The target is ferredoxin from Pseudomonadota, and the binder is an antibody Fv whose heavy and light chains are each numbered sequentially from their first residue.

Target sequence: MSTLTIMPSGKTVEVEAGTNLLQAILDAGEKLISKCGGDAKCGACHLFLTGGRKGVSKMTPAENAKLDTLIGIGSKSRLACQMTLLGTEPVTVELLGALSG
Starting heavy and light chains: VH: QVQLLESGGKLVKPGGSLRLSCAASGFDFEDSDFIWIRQAPGKGLEWISYINRRHGNEIYADSLMGRFTISRDNAKNSLYLQMNSLRTEDTAVYYCARGTDEVDESSHGHIIFSHWGQGTLVTVSS VL: DIVMTQSPLSLPVTPGEPASISCRSSQSSGDSYFSKRLEWYLQKPGQSPQLLIYLASRRYSGVPDRFSGSGSGTDFTLKISRVEAEDAGVYYCMQIGDHSITFGGGTKVEIK

A model of the two together, with the target as the first chain:
């Protein structure tokens, strides 16, 4: 079990190792768009990994290629559907679509 | 001091071509995204194109129909816009702008287009 | 396709009074909200645009605190608590989507 913190709401949830990050965010009641069912095809689940890089799986080639098609991709950008929580340390993410609620 | 300076705007005839430059200084050019924006006389702002810092991937406004090409030369700290098959409706002041995630620590990697050049005028007329 | 609609188009204001400018993004499909980041700019006569607000509500460095931004979903607002003569110009919102950048049509603020 490890802690996932979801910003800007500040919600925290406990998650098991092997949990898909997109699913964990949706199960926590947060809004994150996924049009392609989690196959890294649409890019809609773009978020920033702001803490706990060692607590998530490494970026796949498919994730990297899809991110490169998006505007404003920073060094912390990931696709939630391609991220697995490893349970090794707490993880913090920031959602793009929740500017004011 | 962050500075962006567009150049190359001039009078050209319809069907012609023109290359604009945007010279940059005072920041890490390689670690920046860029956009071109234009403003026709008396009109609003219109986004033209974007180039990222990752692999130089280019995205264009649909309205350009493949006539314009954005490029960057990190060794020269310069951004370019190649404009082909120019039309009278391309008459505008053209701006470059820098996208950066260095605005503050709470940006958390958000790219913000915080700095714009002064603009260069392109006039397309017979 | 996303369209950013600004209102009003023209806003005459007496110095010292508040001003409010609205920017609304359109919806292109039932689950397609691309308004992930919104910036506000002021373009003074004869000048290039200058950044006021980023991420819908954060003031850029050096911007006076009389400027504030807010937004919920597709609706965004820029407020000036007490307009000064130097605030005259055209205000633009800019939405940064995943695959496109869209400006609002602009709001001309004039000091009476």
């Amino acid at each position: 079990m490890s802690t996932l913190t979801i910003m800007p709401s500040g919600k925290t949830v406990e998650v098991e190792a092997g949990t898909n990050l997109l699913q964990a965010i949706l199960d926590a009641g947060e809004k994150l768009i996924s049009k392609c069912g989690g196959d890294a095809k649409c890019g809609a689940c773009h978020l920033f990994l702001t803490g706990g890089r060692k607590g998530v799986s490494k970026m796949t080639p498919a994730e990297n290629a899809k991110l490169d098609t998006l505007i404003g991709i920073g060094s912390k950008s990931r696709l939630a559907c391609q991220m697995t929580l490893l349970g090794t340390e707490p993880v913090t993410v920031e959602l793009l679509g929740a500017l004011s609620g | 001091q962050v500075q962006l300076l567009e150049s190359g705007g001039k009078l050209v005839k319809p069907g012609g071509s023109l290359r604009l430059s945007c010279a940059a200084s005072g920041f890490d050019f390689e670690d920046s995204d860029f956009i071109w924006i234009r403003q026709a006389p008396g009109k609003g702002l219109e986004w033209i194109s974007y180039i990222n810092r990752r692999h130089g991937n280019e995205i264009y406004a649909d309205s350009l129909m493949g006539r314009f090409t954005i490029s960057r030369d990190n060794a020269k700290n310069s951004l370019y816009l190649q404009m082909n098959s120019l039309r009278t409706e391309d008459t505008a002041v053209y701006y470059c702008a820098r996208g950066t995630d260095e605005v503050d620590e709470s940006s958390h990697g958000h790219i913000i287009f915080s700095h714009w050049g002064q603009g260069t005028l392109v006039t397309v007329s017979s | 396709d996303i369209v950013m609609t600004q209102s009003p188009l023209s806003l005459p204001v007496t110095p010292g009074e508040p001003a409010s400018i609205s920017c609304r993004s359109s919806q292109s499909s039932g689950d397609s909200y691309f308004s992930k980041r919104l910036e506000w700019y002021l373009q003074k006569p004869g000048q290039s645009p200058q950044l006021l607000i980023y991420l819908a509500s954060r003031r850029y460095s050096g911007v006076p605190d009389r400027f504030s931004g807010s937004g919920s979903g597709t609706d965004f607002t820029l407020k000036i608590s007490r307009v000064e003569a130097e605030d005259a110009g055209v205000y633009y919102c800019m939405q940064i989507g995943d695959h496109s950048i869209t400006f609002g049509g602009g709001t001309k603020v004039e000091i009476k």

All structures and outcomes described here were computed, not measured, and any effect on binding would have to be confirmed by experiment.

The first round combined heavy R53W with light G97Y. R53, in CDR-H2, lay loosely against target I73, G74 and S75, and G97, in CDR-L3, made only slight contact with I71. Predicted affinity was about level, so the baseline stayed as it was. W53 gained a hydrogen bond to the backbone of I73 and stacked against G74 and S75, while Y97 added little. Heavy N52 lost its hydrogen bond to the D68 side chain, which may have offset the gain.

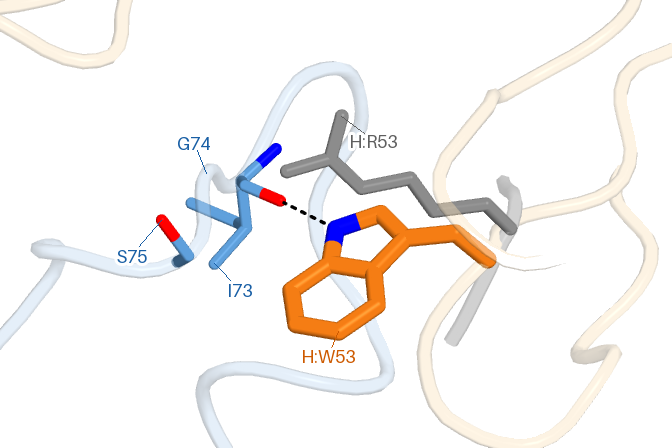
Close-up of heavy R53W beside target residues I73, G74 and S75, with the old side chain in gray, the new one in orange and the target in blue. In every panel, a dashed line is a polar contact in that particular model; the text goes by what most predictions agree on, which may be fewer bonds.

The second round tested heavy Y50N with heavy R53Q, both in CDR-H2. Y50 rested on I71 and hydrogen-bonded to the backbone of G72; R53 had only its loose contacts. The modelled interaction was essentially unchanged, and neither replacement was kept. N50 still touched I71 but lost the bond to G72, while Q53 gained one to the backbone of I73. The binder also shifted, so the even result probably reflects several small exchanges.

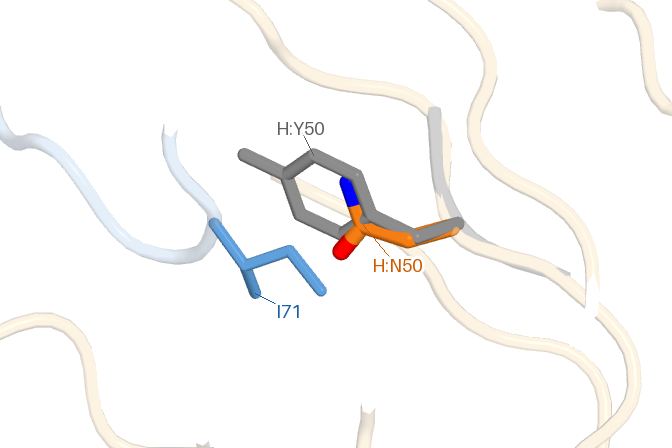
Close-up of heavy Y50N at target residue I71, with the old binder laid onto the new pose.

Next came heavy H108Y, in CDR-H3, with light H99K, in CDR-L3. H108 sat against T50, and H99 brushed C42, T69, L70 and I71. Predicted affinity hardly moved, and the baseline was retained. Y108 turned to E94, whereas K99 placed its positive charge near that of the target's K66, a likely source of repulsion. Light Y33 gained contacts with H46 and L96 as the pose moved, but heavy R54 lost its contact with I73.

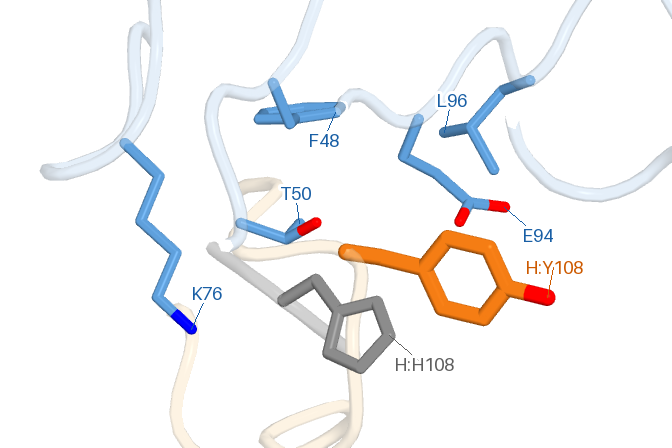
Close-up of heavy H108Y with target residues F48, T50, K76, E94 and L96.

The fourth round paired heavy I59Q with heavy H110Y. I59, in CDR-H2, lay on I71; H110, in CDR-H3, covered F48 and hydrogen-bonded to E94. Together they were expected neither to help nor to hurt, and the baseline stood. Q59 kept its contact with I71. Y110 covered F48 and L96 but gave up the bond to E94, plausibly trading polar contact for aromatic surface. Some bonds from heavy N52 and R54 to the target's backbone also disappeared.

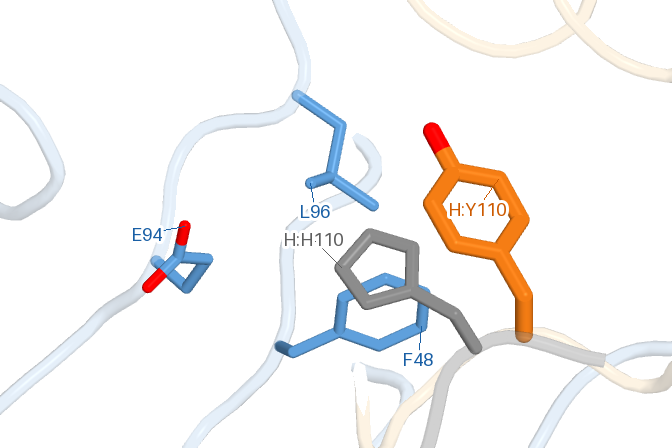
Close-up of heavy H110Y with target residues F48, E94 and L96.

Heavy H108N was then joined to light S100P, in CDR-L3. H108 still rested on T50 in the baseline, and S100 made slight contact with I71. Predicted affinity was lower, and both replacements were dropped. N108 did form a hydrogen bond to E94, but P100 had no steady contact, and the neighbouring light D98 lost its backbone-to-backbone hydrogen bond with I71. Proline's rigidity may have disturbed that stretch, though the round cannot separate the two changes.

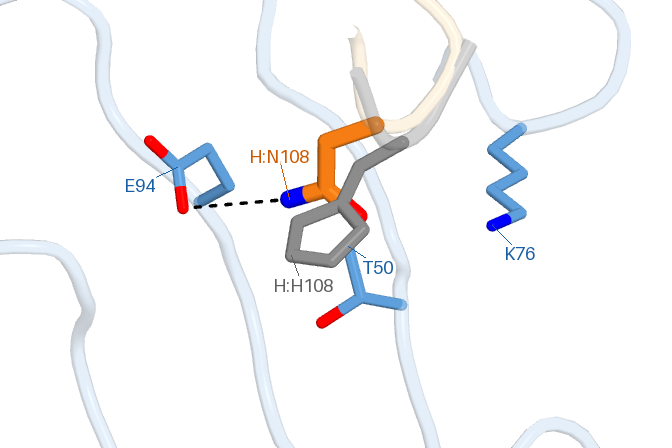
Close-up of heavy H108N with target residues T50, K76 and E94.

The sixth round made two conservative changes, heavy I59V and light R58K. I59 lay on I71, and R58, in CDR-L2, came near E94 without a firm contact. The modelled interaction was neither clearly stronger nor weaker, so the baseline did not change. V59 still covered I71, as expected of a slightly smaller nonpolar side chain, and K58 made no steady contact.

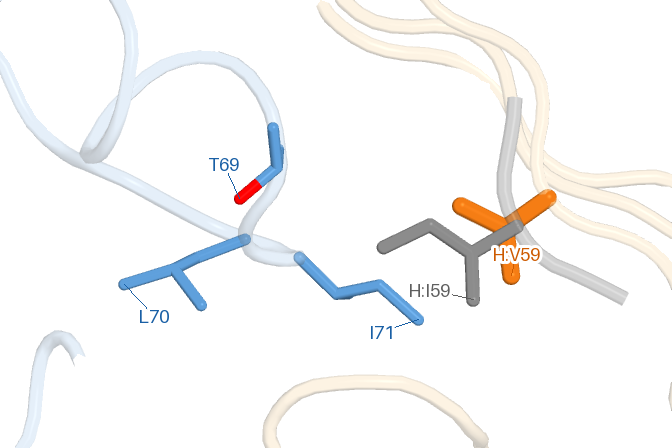
Close-up of heavy I59V with target residues T69, L70 and I71.

Heavy Y50A was combined with light F34Y, in CDR-L1. Y50 supplied its contact with I71 and its bond to the backbone of G72; F34 had no steady target contact. The pair was expected to hurt binding, and the baseline was kept. A50 touched nothing steadily, while Y34 gained a hydrogen bond to the backbone of I71. The loss of the large aromatic side chain at heavy 50 is the likelier cause, but the two were not tested apart here.

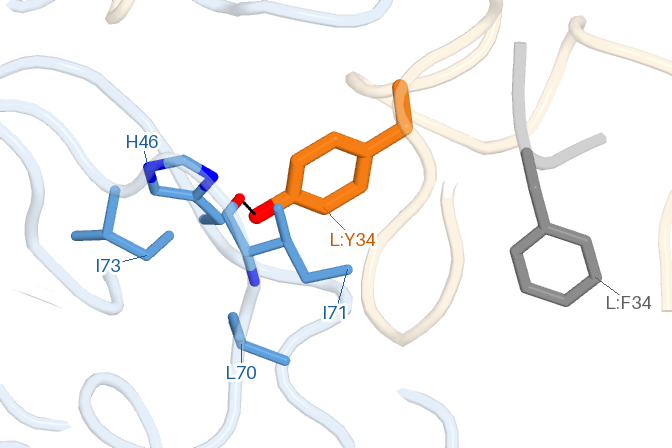
Close-up of light F34Y with target residues H46, L70, I71 and I73, with the old binder laid onto the new pose.

Round eight stayed within CDR-L1, with light Y33T and light F34G. Y33 made slight contact with target I33, and F34 made none that was steady. Predicted affinity was about the same, and neither replacement was adopted. T33 and G34 both lacked steady contacts, which fits the small part the original side chains played in this pose.

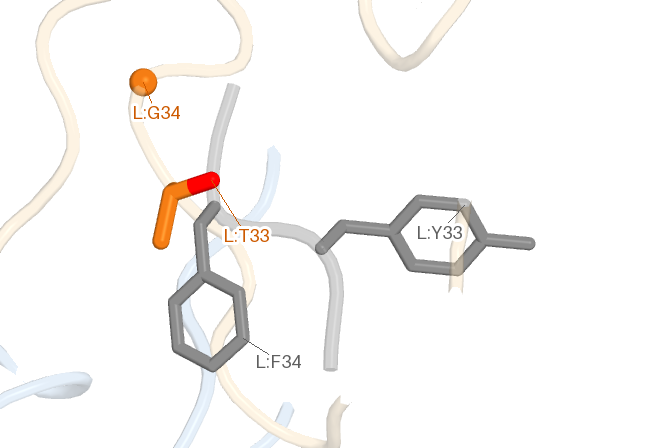
Close-up of light Y33T and light F34G, with the old binder laid onto the new pose and no target residue close enough to be drawn.

Heavy H110G followed, again with light F34Y. H110 covered F48 and hydrogen-bonded to E94, while F34 remained without a steady contact. Predicted affinity was higher, and both replacements entered the baseline. G110 kept only light contact with F48, G72 and G74, but Y34 bonded to the backbone of I71. The pose shifted: heavy I111 formed a backbone-to-backbone hydrogen bond with G72, light Y33 reached H46 and light D31 reached A44. Glycine's small size may have allowed a closer fit, though the credit cannot be divided between the two.

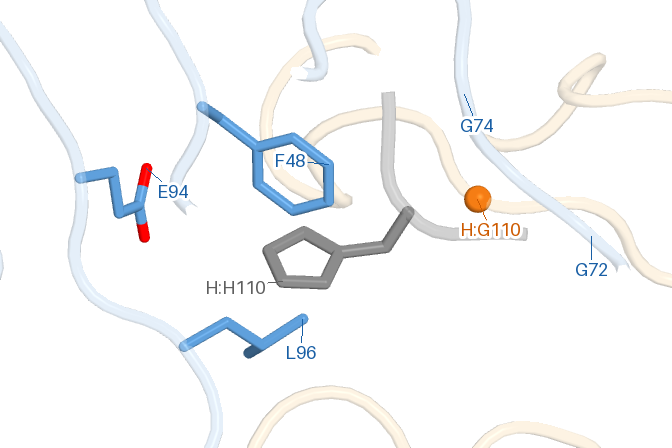
Close-up of heavy H110G with target residues F48, G72, G74, E94 and L96.

From this new baseline, heavy G110D was tried with light S35D, in CDR-L1. G110 lay lightly against F48, G72 and G74, and S35 lightly against G97. The modelled interaction got weaker, and the baseline was unchanged. Neither aspartate found a steady contact, and heavy D101 lost its hydrogen bond to the backbone of S75. Two added negative charges without partners probably carried a cost.

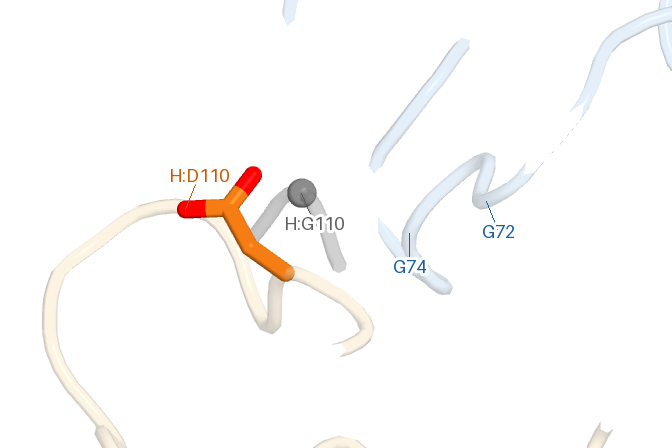
Close-up of heavy G110D with target residues G72 and G74.

Heavy I111V and light D31W came next. I111, in CDR-H3, sat on G72 and shared a backbone-to-backbone hydrogen bond with it; D31, in CDR-L1, touched A44. Predicted affinity stayed roughly level, so neither was carried forward. V111 preserved both contacts. W31 moved onto L99, S100 and G101 near the target's C-terminus, and nearby light residues gained backbone bonds there, but light Y33 lost H46 and F48. The new contacts perhaps only replaced the old.

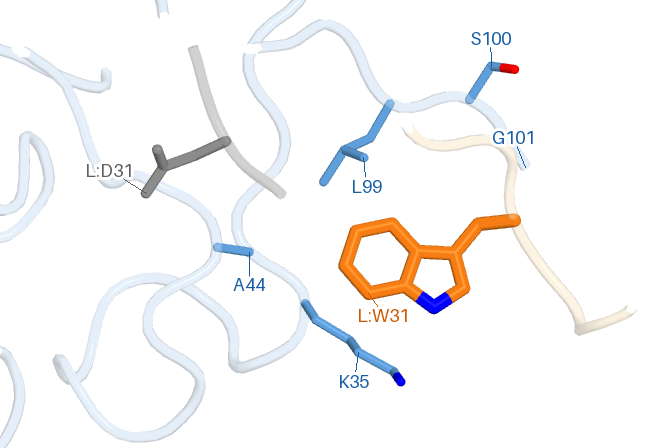
Close-up of light D31W with target residues K35, A44, L99, S100 and G101, with the old binder laid onto the new pose.

The twelfth round put charge at two positions, with heavy Y50R and light I96E. Y50 lay on I71 and bonded to the backbone of G72; I96, in CDR-L3, also lay on I71. Predicted affinity was far lower, and the baseline held. The model could no longer place the complex reliably, so no new contacts can be read from it. Charged side chains are a poor match for nonpolar I71, which probably explains the fall, though not how much each contributed.

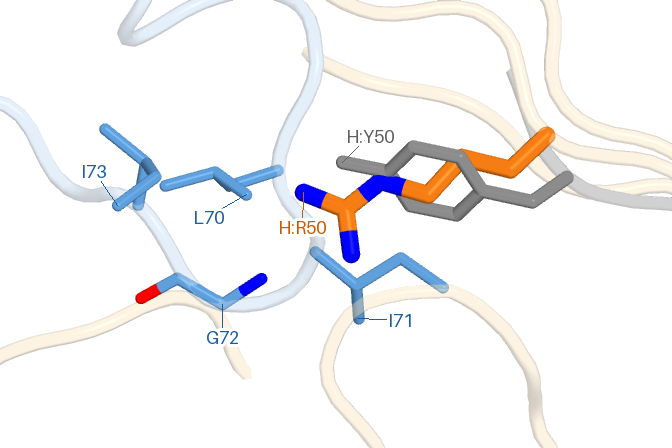
Close-up of heavy Y50R with target residues L70, I71, G72 and I73.

Heavy R54N was tested with light G97V. R54, in CDR-H2, formed a salt bridge with D68 and hydrogen bonds to the side chain and backbone of N64; G97 only grazed I71. The change was expected to hurt, and the baseline remained. N54 kept just a slight contact with D68, and V97 did no more than G97 had. Asparagine is shorter and uncharged, so it could not replace the salt bridge, the most probable reason for the loss.

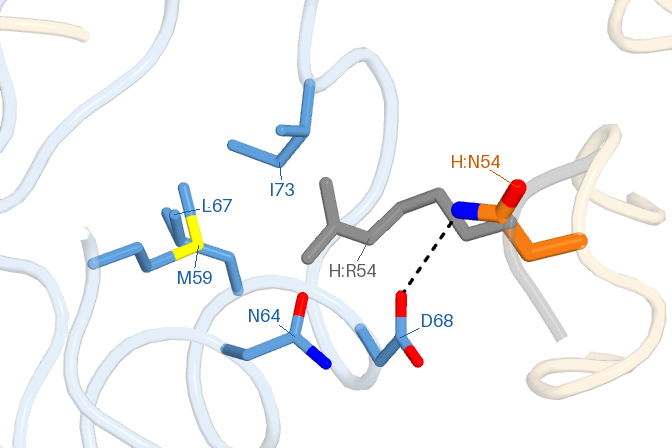
Close-up of heavy R54N with target residues M59, N64, L67, D68 and I73.

Heavy D101L was then paired with light S100N. D101, in CDR-H3, hydrogen-bonded to both the side chain and the backbone of S75, while S100 made slight contact with I71. The modelled interaction became much weaker, and both replacements were discarded. L101 lay on G74 instead, N100 changed little, and the shifted pose lost the backbone bond between heavy I111 and G72. Leucine cannot hydrogen-bond through its side chain, which likely accounts for much of the damage.

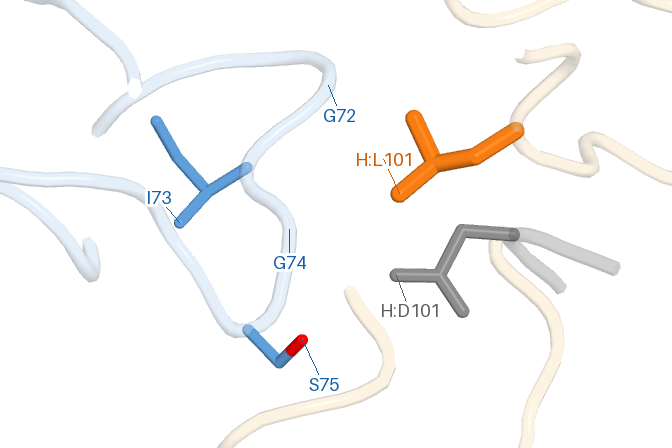
Close-up of heavy D101L with target residues G72, I73, G74 and S75.

Light K36R, in CDR-L1, was joined to light D98Y, in CDR-L3. K36 had no steady target contact, and D98 held I71 only through a backbone-to-backbone hydrogen bond. Predicted affinity rose, and both replacements joined the baseline. R36 formed a salt bridge with E94, lay against E94 and L96, and bonded to the backbone of L95. Y98 kept the backbone bond, covered H46 and L70, and hydrogen-bonded to H46. Two side chains that had been idle now suited an acidic and a partly nonpolar patch, a likely reason for the gain, although their shares are unknown.

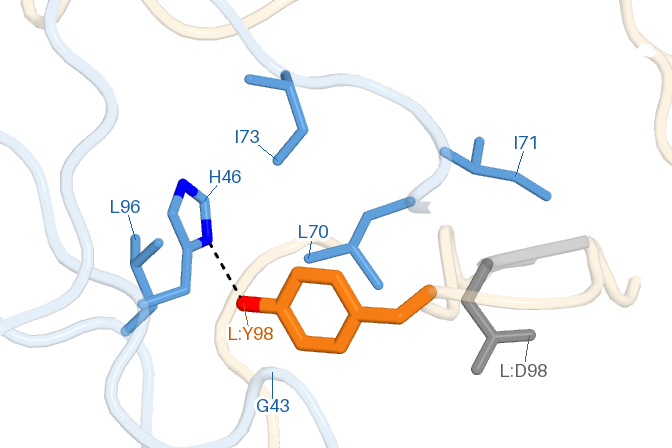
Close-up of light D98Y with target residues G43, H46, L70, I71, I73 and L96.

Against this baseline, light D31E was combined with light S32Y, both in CDR-L1. In the shifted pose neither D31 nor S32 had a steady contact. The prediction showed no real difference, and the baseline stayed put. E31 formed a salt bridge with K35, whereas Y32 touched nothing steadily. One salt bridge at the edge may simply be worth little; the contacts do not settle it.

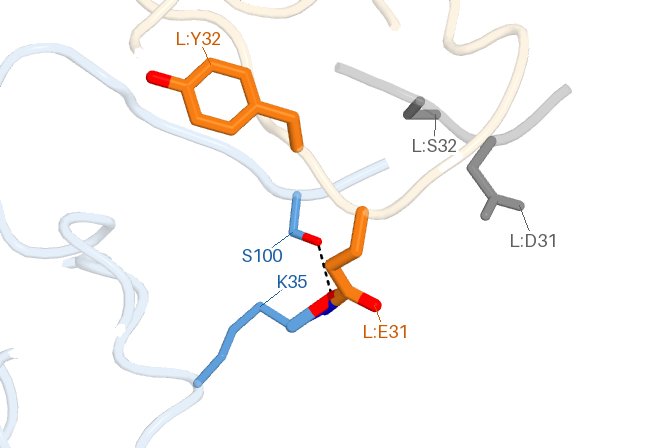
Close-up of light D31E and light S32Y with target residues K35 and S100, with the old binder laid onto the new pose.

Light Y33I and light R58Y were next. Y33 had no steady contact in this pose, and R58, in CDR-L2, now formed a salt bridge with E94. Predicted affinity was again much the same, and neither replacement was taken up. I33 rested on A44, and Y58 hydrogen-bonded to E94 in place of the salt bridge. Light R36 lost some of its contact with E94, so small gains and losses may have balanced.

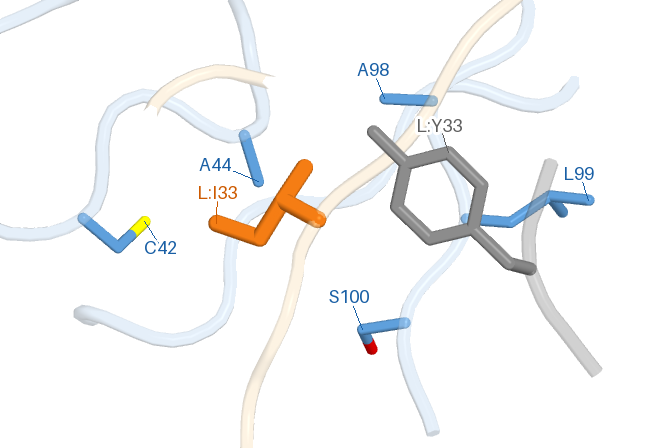
Close-up of light Y33I with target residues C42, A44, A98, L99 and S100, with the old binder laid onto the new pose.

In the last round, heavy D33Q, in CDR-H1, accompanied heavy R54L. D33 made slight contact with G72, while R54 held D68 and N64 through its salt bridge and hydrogen bonds. The pair was predicted to bind less well, and the baseline was left intact. Q33 gained contact with G72 and a hydrogen bond to the backbone of I73, but L54 had no steady contact, and heavy H55 also lost D68. A nonpolar side chain cannot pair with that acid, which probably outweighed what Q33 gained.

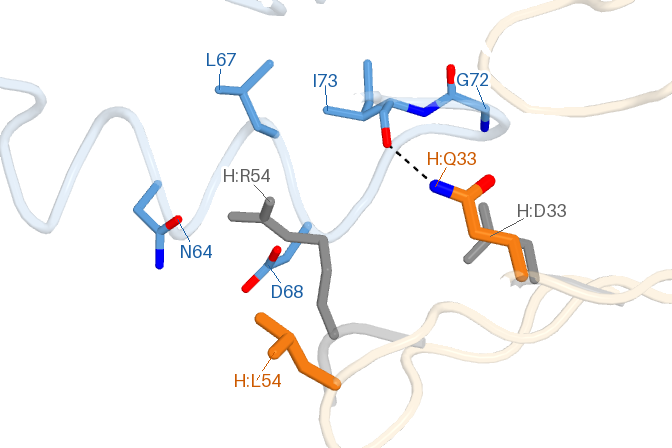
Close-up of heavy R54L and heavy D33Q with target residues N64, L67, D68, G72 and I73.

The best design overall was therefore the one carrying heavy H110G and light F34Y, K36R and D98Y. Its predicted affinity was far higher than that of the starting design, in a pose modelled with moderate confidence.

Final heavy and light chains: VH: QVQLLESGGKLVKPGGSLRLSCAASGFDFEDSDFIWIRQAPGKGLEWISYINRRHGNEIYADSLMGRFTISRDNAKNSLYLQMNSLRTEDTAVYYCARGTDEVDESSHGGIIFSHWGQGTLVTVSS VL: DIVMTQSPLSLPVTPGEPASISCRSSQSSGDSYYSRRLEWYLQKPGQSPQLLIYLASRRYSGVPDRFSGSGSGTDFTLKISRVEAEDAGVYYCMQIGYHSITFGGGTKVEIK

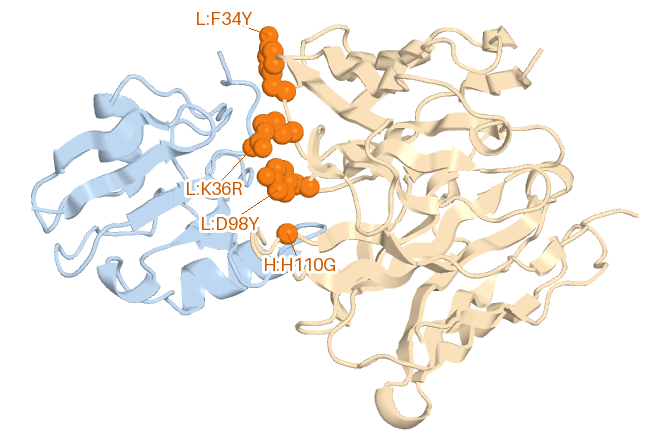
The whole final complex, with the target in pale blue, the binder in pale orange and the side chains that differ from the start as orange spheres.

Taken together, the predictions favored a binder that matched three kinds of surface on this target. Around I71 they favored nonpolar or aromatic side chains, supplied by heavy W47, Y50 and I59 and light I101. Heavy 59 tolerated valine and even glutamine. Heavy 50 tolerated asparagine in one pairing, but alanine accompanied a loss and arginine, alongside light I96E, a severe one; charge facing I71 is best avoided.

At D68 and N64 the predictions favored a long, positively charged side chain at heavy 54. Asparagine and leucine there both coincided with losses, each beside a second change. At S75 they favored a hydrogen-bonding side chain such as heavy D101, with the same caution about its partner replacement.

On the light chain, arginine at 36 suited E94, and tyrosine at 98 suited H46 and L70, though the two were only tested together. Light 58 also reached E94, but lysine and tyrosine were tolerated there. Heavy 110 appeared to favor a small residue: glycine came with a gain, tyrosine with no change and aspartate with a loss, always in company. Replacements at heavy 53 and light 31 and 33 made little predicted difference even when they added contacts, so a new contact alone was a poor guide. The safer course is to keep the anchors at I71, D68 and S75, and to put new side chains where the old ones are idle and the target offers a matching charge or surface.